Interviewer: The target is hydroxymyristoyl-ACP dehydratase from Bacteroidota: MKIRENFLLSGESLYRFLPHRPPVFLVDRYYGRDQEASYTGYIPETGSLFCPDDVFLEEGLIEHMAQSVALAAGVENVERGNGIVPGYIGSVSSLTIHGIIGAGDSLYTAISEIHKFPSFSVILAKTFIRGIMIAQGELMVVRFNEAGA

The starting minibinder is: MVIFKGPNARKEGEEYARQALKLIRELKRKFGLKAKDIPVLAIFKDDGDVIITLYLKLPLETLKKLAKELRKKDEPTAQIMAEEIEEAVKKM

All structures and binding outcomes here are predictions from modeled complexes, not measurements.

Suppose the binder takes K36->M and A42->K. What happens to binding?

Designer: Predicted binding falls sharply. In the starting design, our template, loop residue K36 rests against target V92, and A42 in strand 2 against target V24. The variant has no reliable placement, so its contacts can't tell us which mutation is responsible.

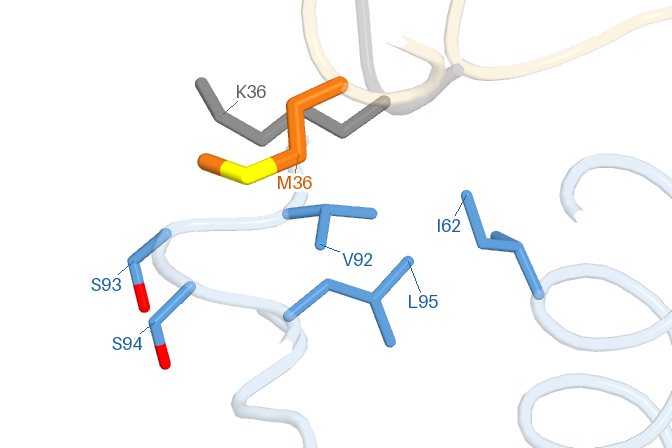
K36->M near target V92, S94 and L95, with the old side chain gray, the new one orange and target residues blue. Throughout, dashed lines are the polar contacts of just the one model drawn; a bond that most other predictions lack is treated as absent in the text.

Interviewer: Would K36->Y bind more weakly than the template, or more strongly?

Designer: Probably neither; the predictions are roughly equal. Tyrosine keeps target V92 and reaches L95, but other contacts disappear, including binder R25's salt bridge with target E59. The template stays.

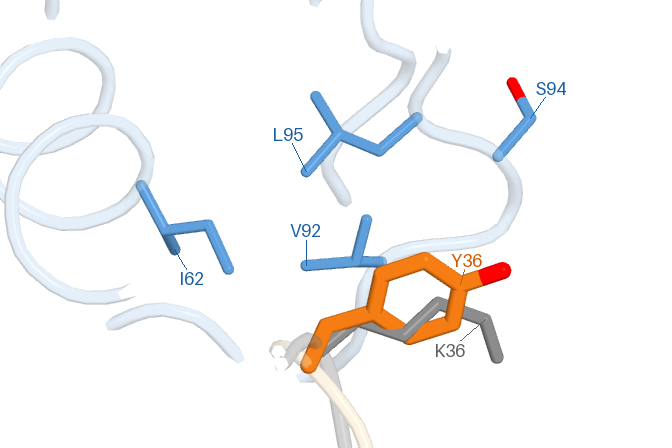
K36->Y beside target V92 and L95.

Interviewer: Could K28->N with F44->L give a tighter hold?

Designer: No, the predicted hold is much looser. K28 in helix 1 pairs with target E59, while F44 in strand 2 lies along the target's R21 to V24 loop. Losing the charge, the aromatic ring or both may explain why no dependable pose emerges.

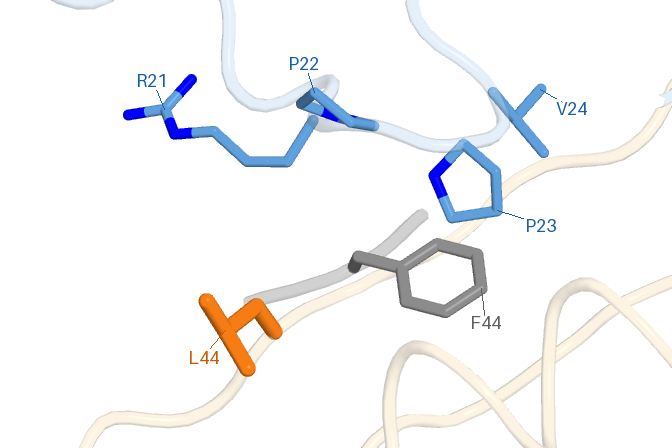
F44->L by target R21 to V24, with the variant laid onto the template's pose.

Interviewer: What is the impact of I38->N?

Designer: Computed binding strength decreases, and the binder's placement becomes uncertain. I38 is a loop residue without lasting target contact, so contacts don't explain this. Perhaps its hydrophobic side chain supports the binder's own shape.

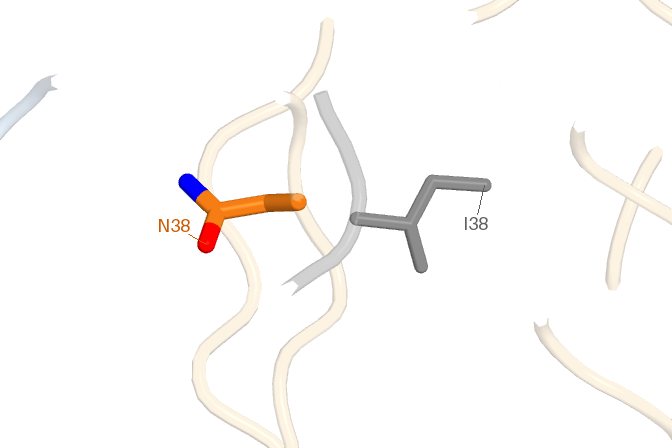
I38->N, with no target residue close enough to draw.

Interviewer: In which direction do A42->W and K57->Q push binding?

Designer: Strongly upward, in the prediction. Tryptophan keeps target V24 and extends to F50 and E63, while loop residue 57 trades target G90 for S91. Binder F44 and D46 gain backbone hydrogen bonds with target R21 and P19, respectively. More buried surface and backbone pairing may help, though neither mutation is isolated. This becomes the template.

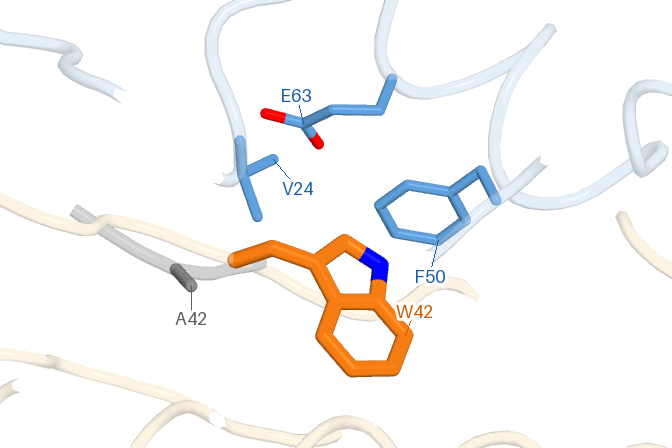
A42->W among target V24, F50 and E63.

Interviewer: Would A17->V with A35->H disrupt binding?

Designer: Yes, modeled binding weakens. V17 in helix 1 meets target L49 and F50, where alanine only grazes L49. Loop residue H35 adds a hydrogen bond to target E58 and reaches L95 and I97. However, binder R25 leaves target L57 and binder K36 leaves target S94, so the added bulk may unsettle the fit.

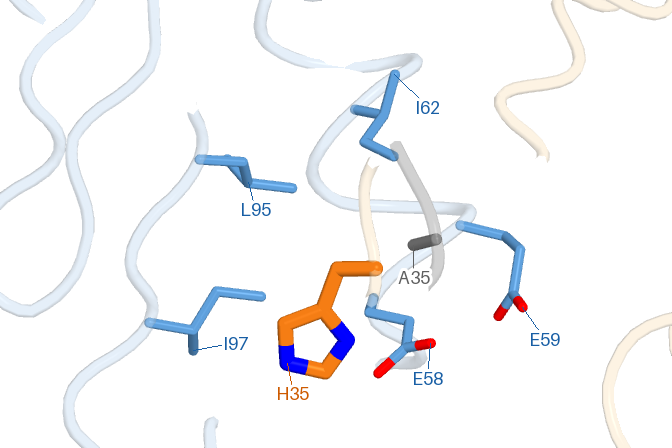
A35->H near target E58, L95 and I97.

Interviewer: Suppose we introduce F44->L and Y55->K. What happens?

Designer: Predicted binding drops steeply. F44's backbone bond to target R21 and its packing against P23 and V24 vanish. Loop residue Y55 covers target Y88, I89 and G90, a stretch lysine hardly reaches, and the binder shifts. One or both rings probably help seat it.

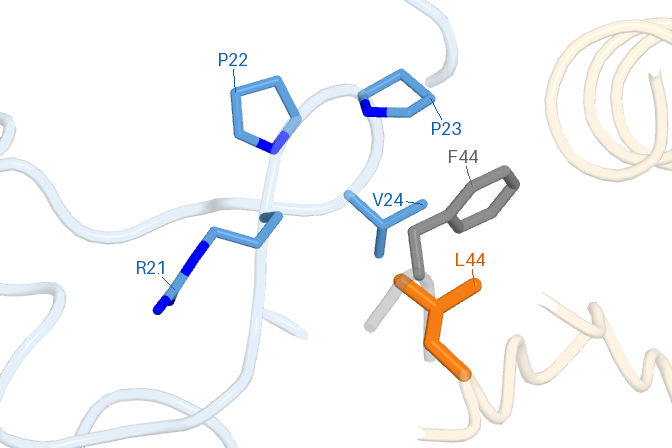
F44->L alongside target R21, P22, P23 and V24.

Interviewer: Would A35->N with K36->Q be weaker or stronger?

Designer: Weaker, the prediction suggests. N35 adds a hydrogen bond to target E58, while Q36 keeps target V92 but loses S94. Binder P39's contact with target V92 and binder D46's backbone bond to target P19 also go, possibly outweighing the gains.

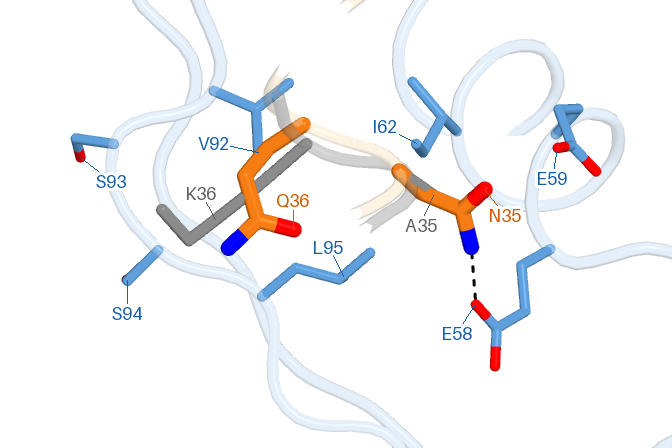
A35->N and K36->Q near target E58, V92 and S94.

Interviewer: Could I43->L tighten the hold?

Designer: Yes, a tighter hold is predicted. At this strand 2 position, isoleucine only brushes target H20, whereas leucine settles against it. The two are equally large, so moving the branch away from the backbone probably improves the fit. L43 joins the template.

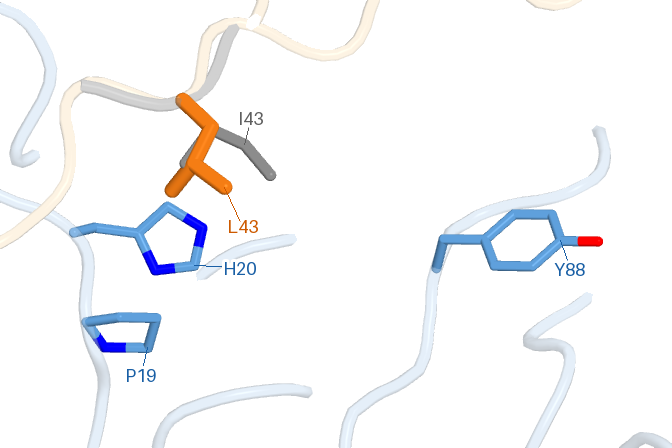
I43->L beside target P19, H20 and Y88.

Interviewer: How do A17->T and L21->R affect binding strength?

Designer: It decreases greatly in the model, with no trustworthy pose. A17 scarcely meets target L49, but L21 in helix 1 nestles among target L49, F50, L57 and E59. Putting a charge into that largely hydrophobic patch is a plausible cause, although polar threonine may contribute.

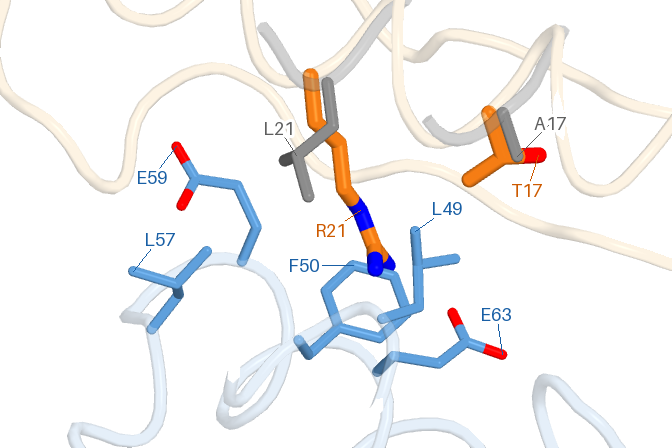
L21->R and A17->T near target L49, F50, L57 and E59, with the variant laid onto the template's pose.

Interviewer: Which way do A17->L, L23->F and P39->F push binding?

Designer: Far downward, by prediction. L17 reaches target F50, while position 23 in helix 1 stays off the interface. Loop residue F39 meets target I62, I89 and V92, where the template's proline has no stable contact. The binder moves, and its W42 loses target F50 and E63, so the ring at 39 may act as a wedge.

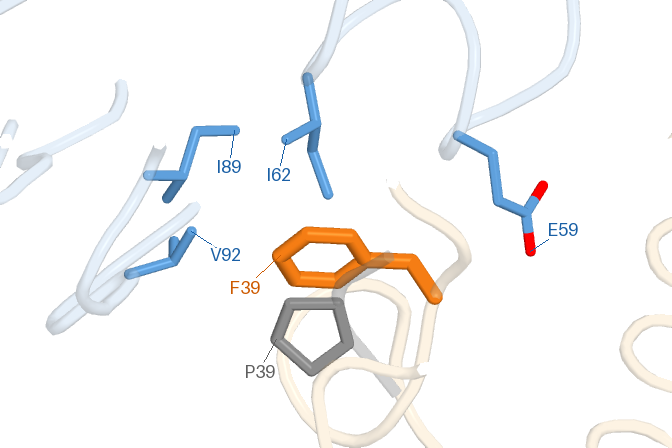
P39->F near target I62, I89 and V92, with the old binder laid onto the new pose.

Interviewer: Would L21->F, A35->L and Y55->M disrupt binding?

Designer: Yes, predicted binding suffers badly. F21 loses target L49, and binder D46 loses its backbone bond to target P19. Yet L35 retains target E58 and E59, and M55 retains target Y88. These modest changes don't fully explain so large a fall.

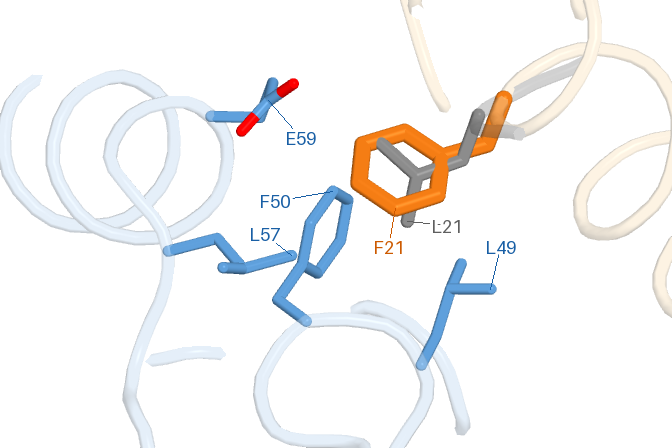
L21->F among target L49, F50, L57 and E59.

Interviewer: What happens with R10->L and A17->V?

Designer: Computed binding decreases sharply. Both helix 1 positions go from glancing contact to packing, L10 against target P23 and V17 against target L49 and F50. Meanwhile, binder A35 loses target E59, and binder D46's backbone bond goes again. The extra packing may come at the expense of alignment elsewhere.

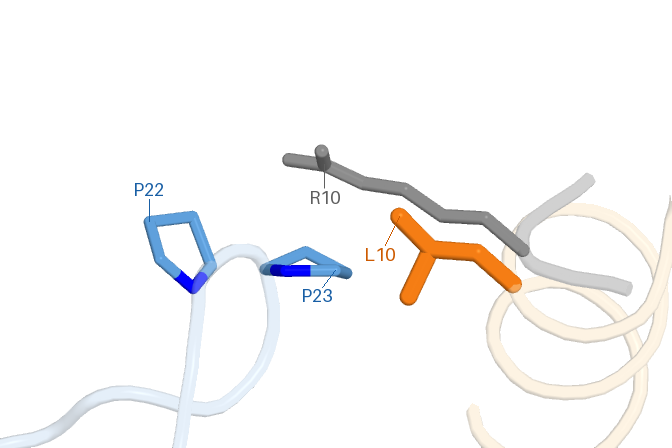
R10->L beside target P22 and P23.

Interviewer: Would a variant with A17->L, K36->A and W42->A bind more weakly or more strongly?

Designer: More strongly, the model indicates. L17 reaches target F50, and A36 keeps target V92 while exchanging S94 for L95. A42 gives up target F50 but retains V24 and makes a backbone hydrogen bond to E63. Leucine may be taking over F50 from tryptophan, which would fit the poor results of variants that enlarge position 17 while keeping W42. No mutation earns the credit alone, and all three enter the template.

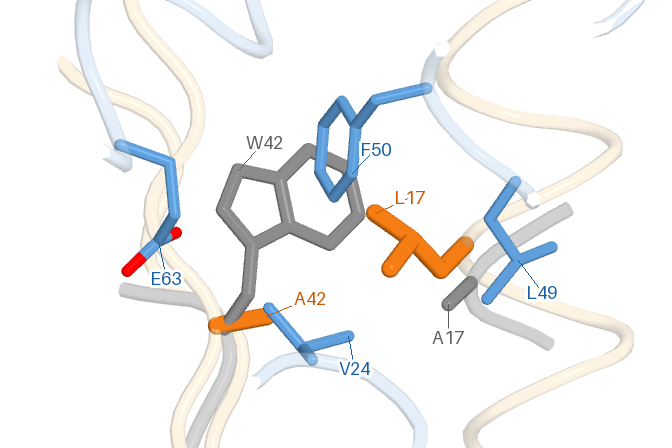
W42->A and A17->L around target V24, L49, F50 and E63.

Interviewer: Could D46->P give a tighter hold?

Designer: No, the predicted hold stays similar. This loop position loses its salt bridge with target R21 but still lies against that residue, suggesting the charge pair is dispensable. The template keeps D46.

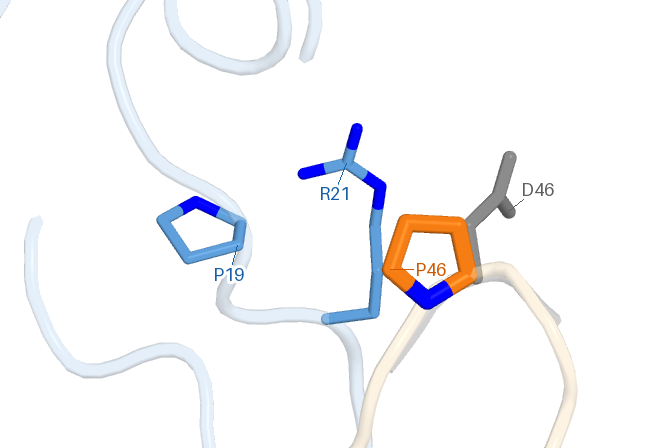
D46->P near target P19 and R21.

Interviewer: What is the impact of A42->K alone?

Designer: Modeled binding strength decreases greatly. Lysine keeps target V24, reaches F50 and forms a salt bridge with E63. But alanine's backbone bond is gone, binder L17 loses target F50, and binder L41 loses target I62 and E63. Since tryptophan is tolerated in an earlier template, size alone seems insufficient; burying a charge or crowding L17 may be the cost.

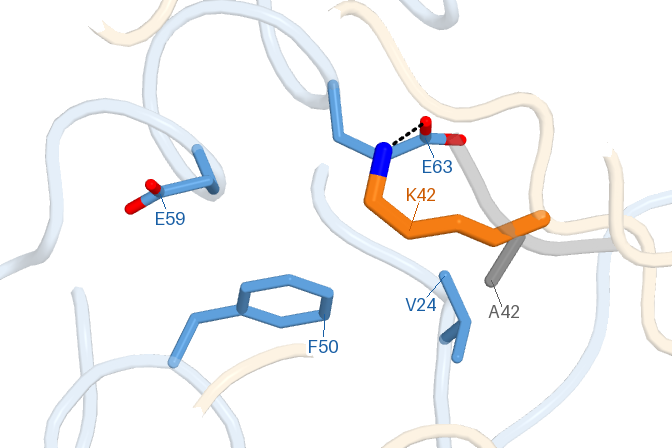
A42->K among target V24, F50, E59 and E63.

Interviewer: Where do K28->R, L41->S and Y55->H push binding?

Designer: Nowhere much, in the prediction. R28 preserves the salt bridges with target E58 and E59. In strand 2, S41 surrenders most of leucine's packing against target I62, E63, A66 and I89, while H55 exchanges target I89 and G90 for Y88. New helix 1 contacts with target P23, L49 and L57 may compensate. The template is unchanged.

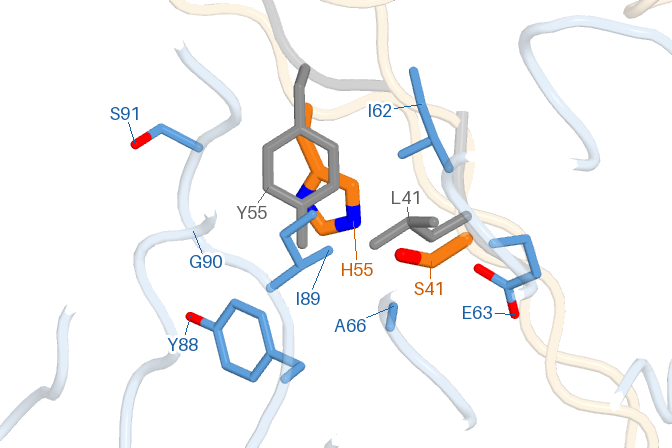
L41->S and Y55->H near target I62, E63, A66, Y88 and I89.

Interviewer: Would R10->V with D46->P disrupt binding?

Designer: No, predicted binding looks undisturbed. V10 loses arginine's hydrogen bond to the backbone of target P22 and only skims P23. P46 drops the salt bridge but touches target P19 and R21. Neither polar link appears essential, and neither mutation is carried forward.

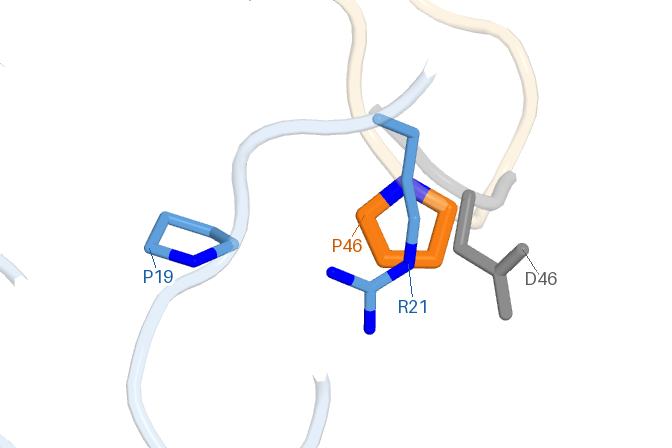
D46->P beside target P19 and R21.

Interviewer: Which design comes out best overall?

Designer: The template carrying A17->L, K36->A, I43->L and K57->Q, with alanine again at 42. Its modeled interface is confident, and it is predicted to bind far better than the start: MVIFKGPNARKEGEEYLRQALKLIRELKRKFGLKAADIPVLALFKDDGDVIITLYLQLPLETLKKLAKELRKKDEPTAQIMAEEIEEAVKKM

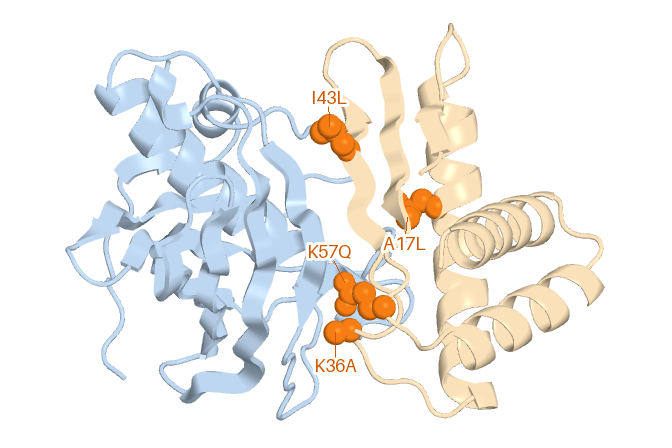
The final complex, with the target pale blue, the binder pale orange and side chains that differ from the start as orange spheres.

Interviewer: So what does this target want from a binder?

Designer: The predictions favor hydrophobic packing combined with backbone hydrogen bonds. On helix 1, that means leucines at 17 and 21 against target F50, and a positive side chain at 28 facing target E58 and E59. On strand 2, they favor L43 against target H20, the one gain traced to a single mutation, and aromatic F44 along target R21 to V24. Position 42 works as alanine paired with L17, or tryptophan paired with A17. In the loops, the best design has alanines at 35 and 36, with Y55 and Q57 bonding to the backbone of target I89 and V92.

The predictions disfavor lysine at 42 and asparagine at 38. Replacing L21 or F44, or enlarging A35 or P39, also looks risky, although that evidence comes from combined mutations. An added salt bridge or hydrophobic contact seems to offer little when it displaces the packing around it.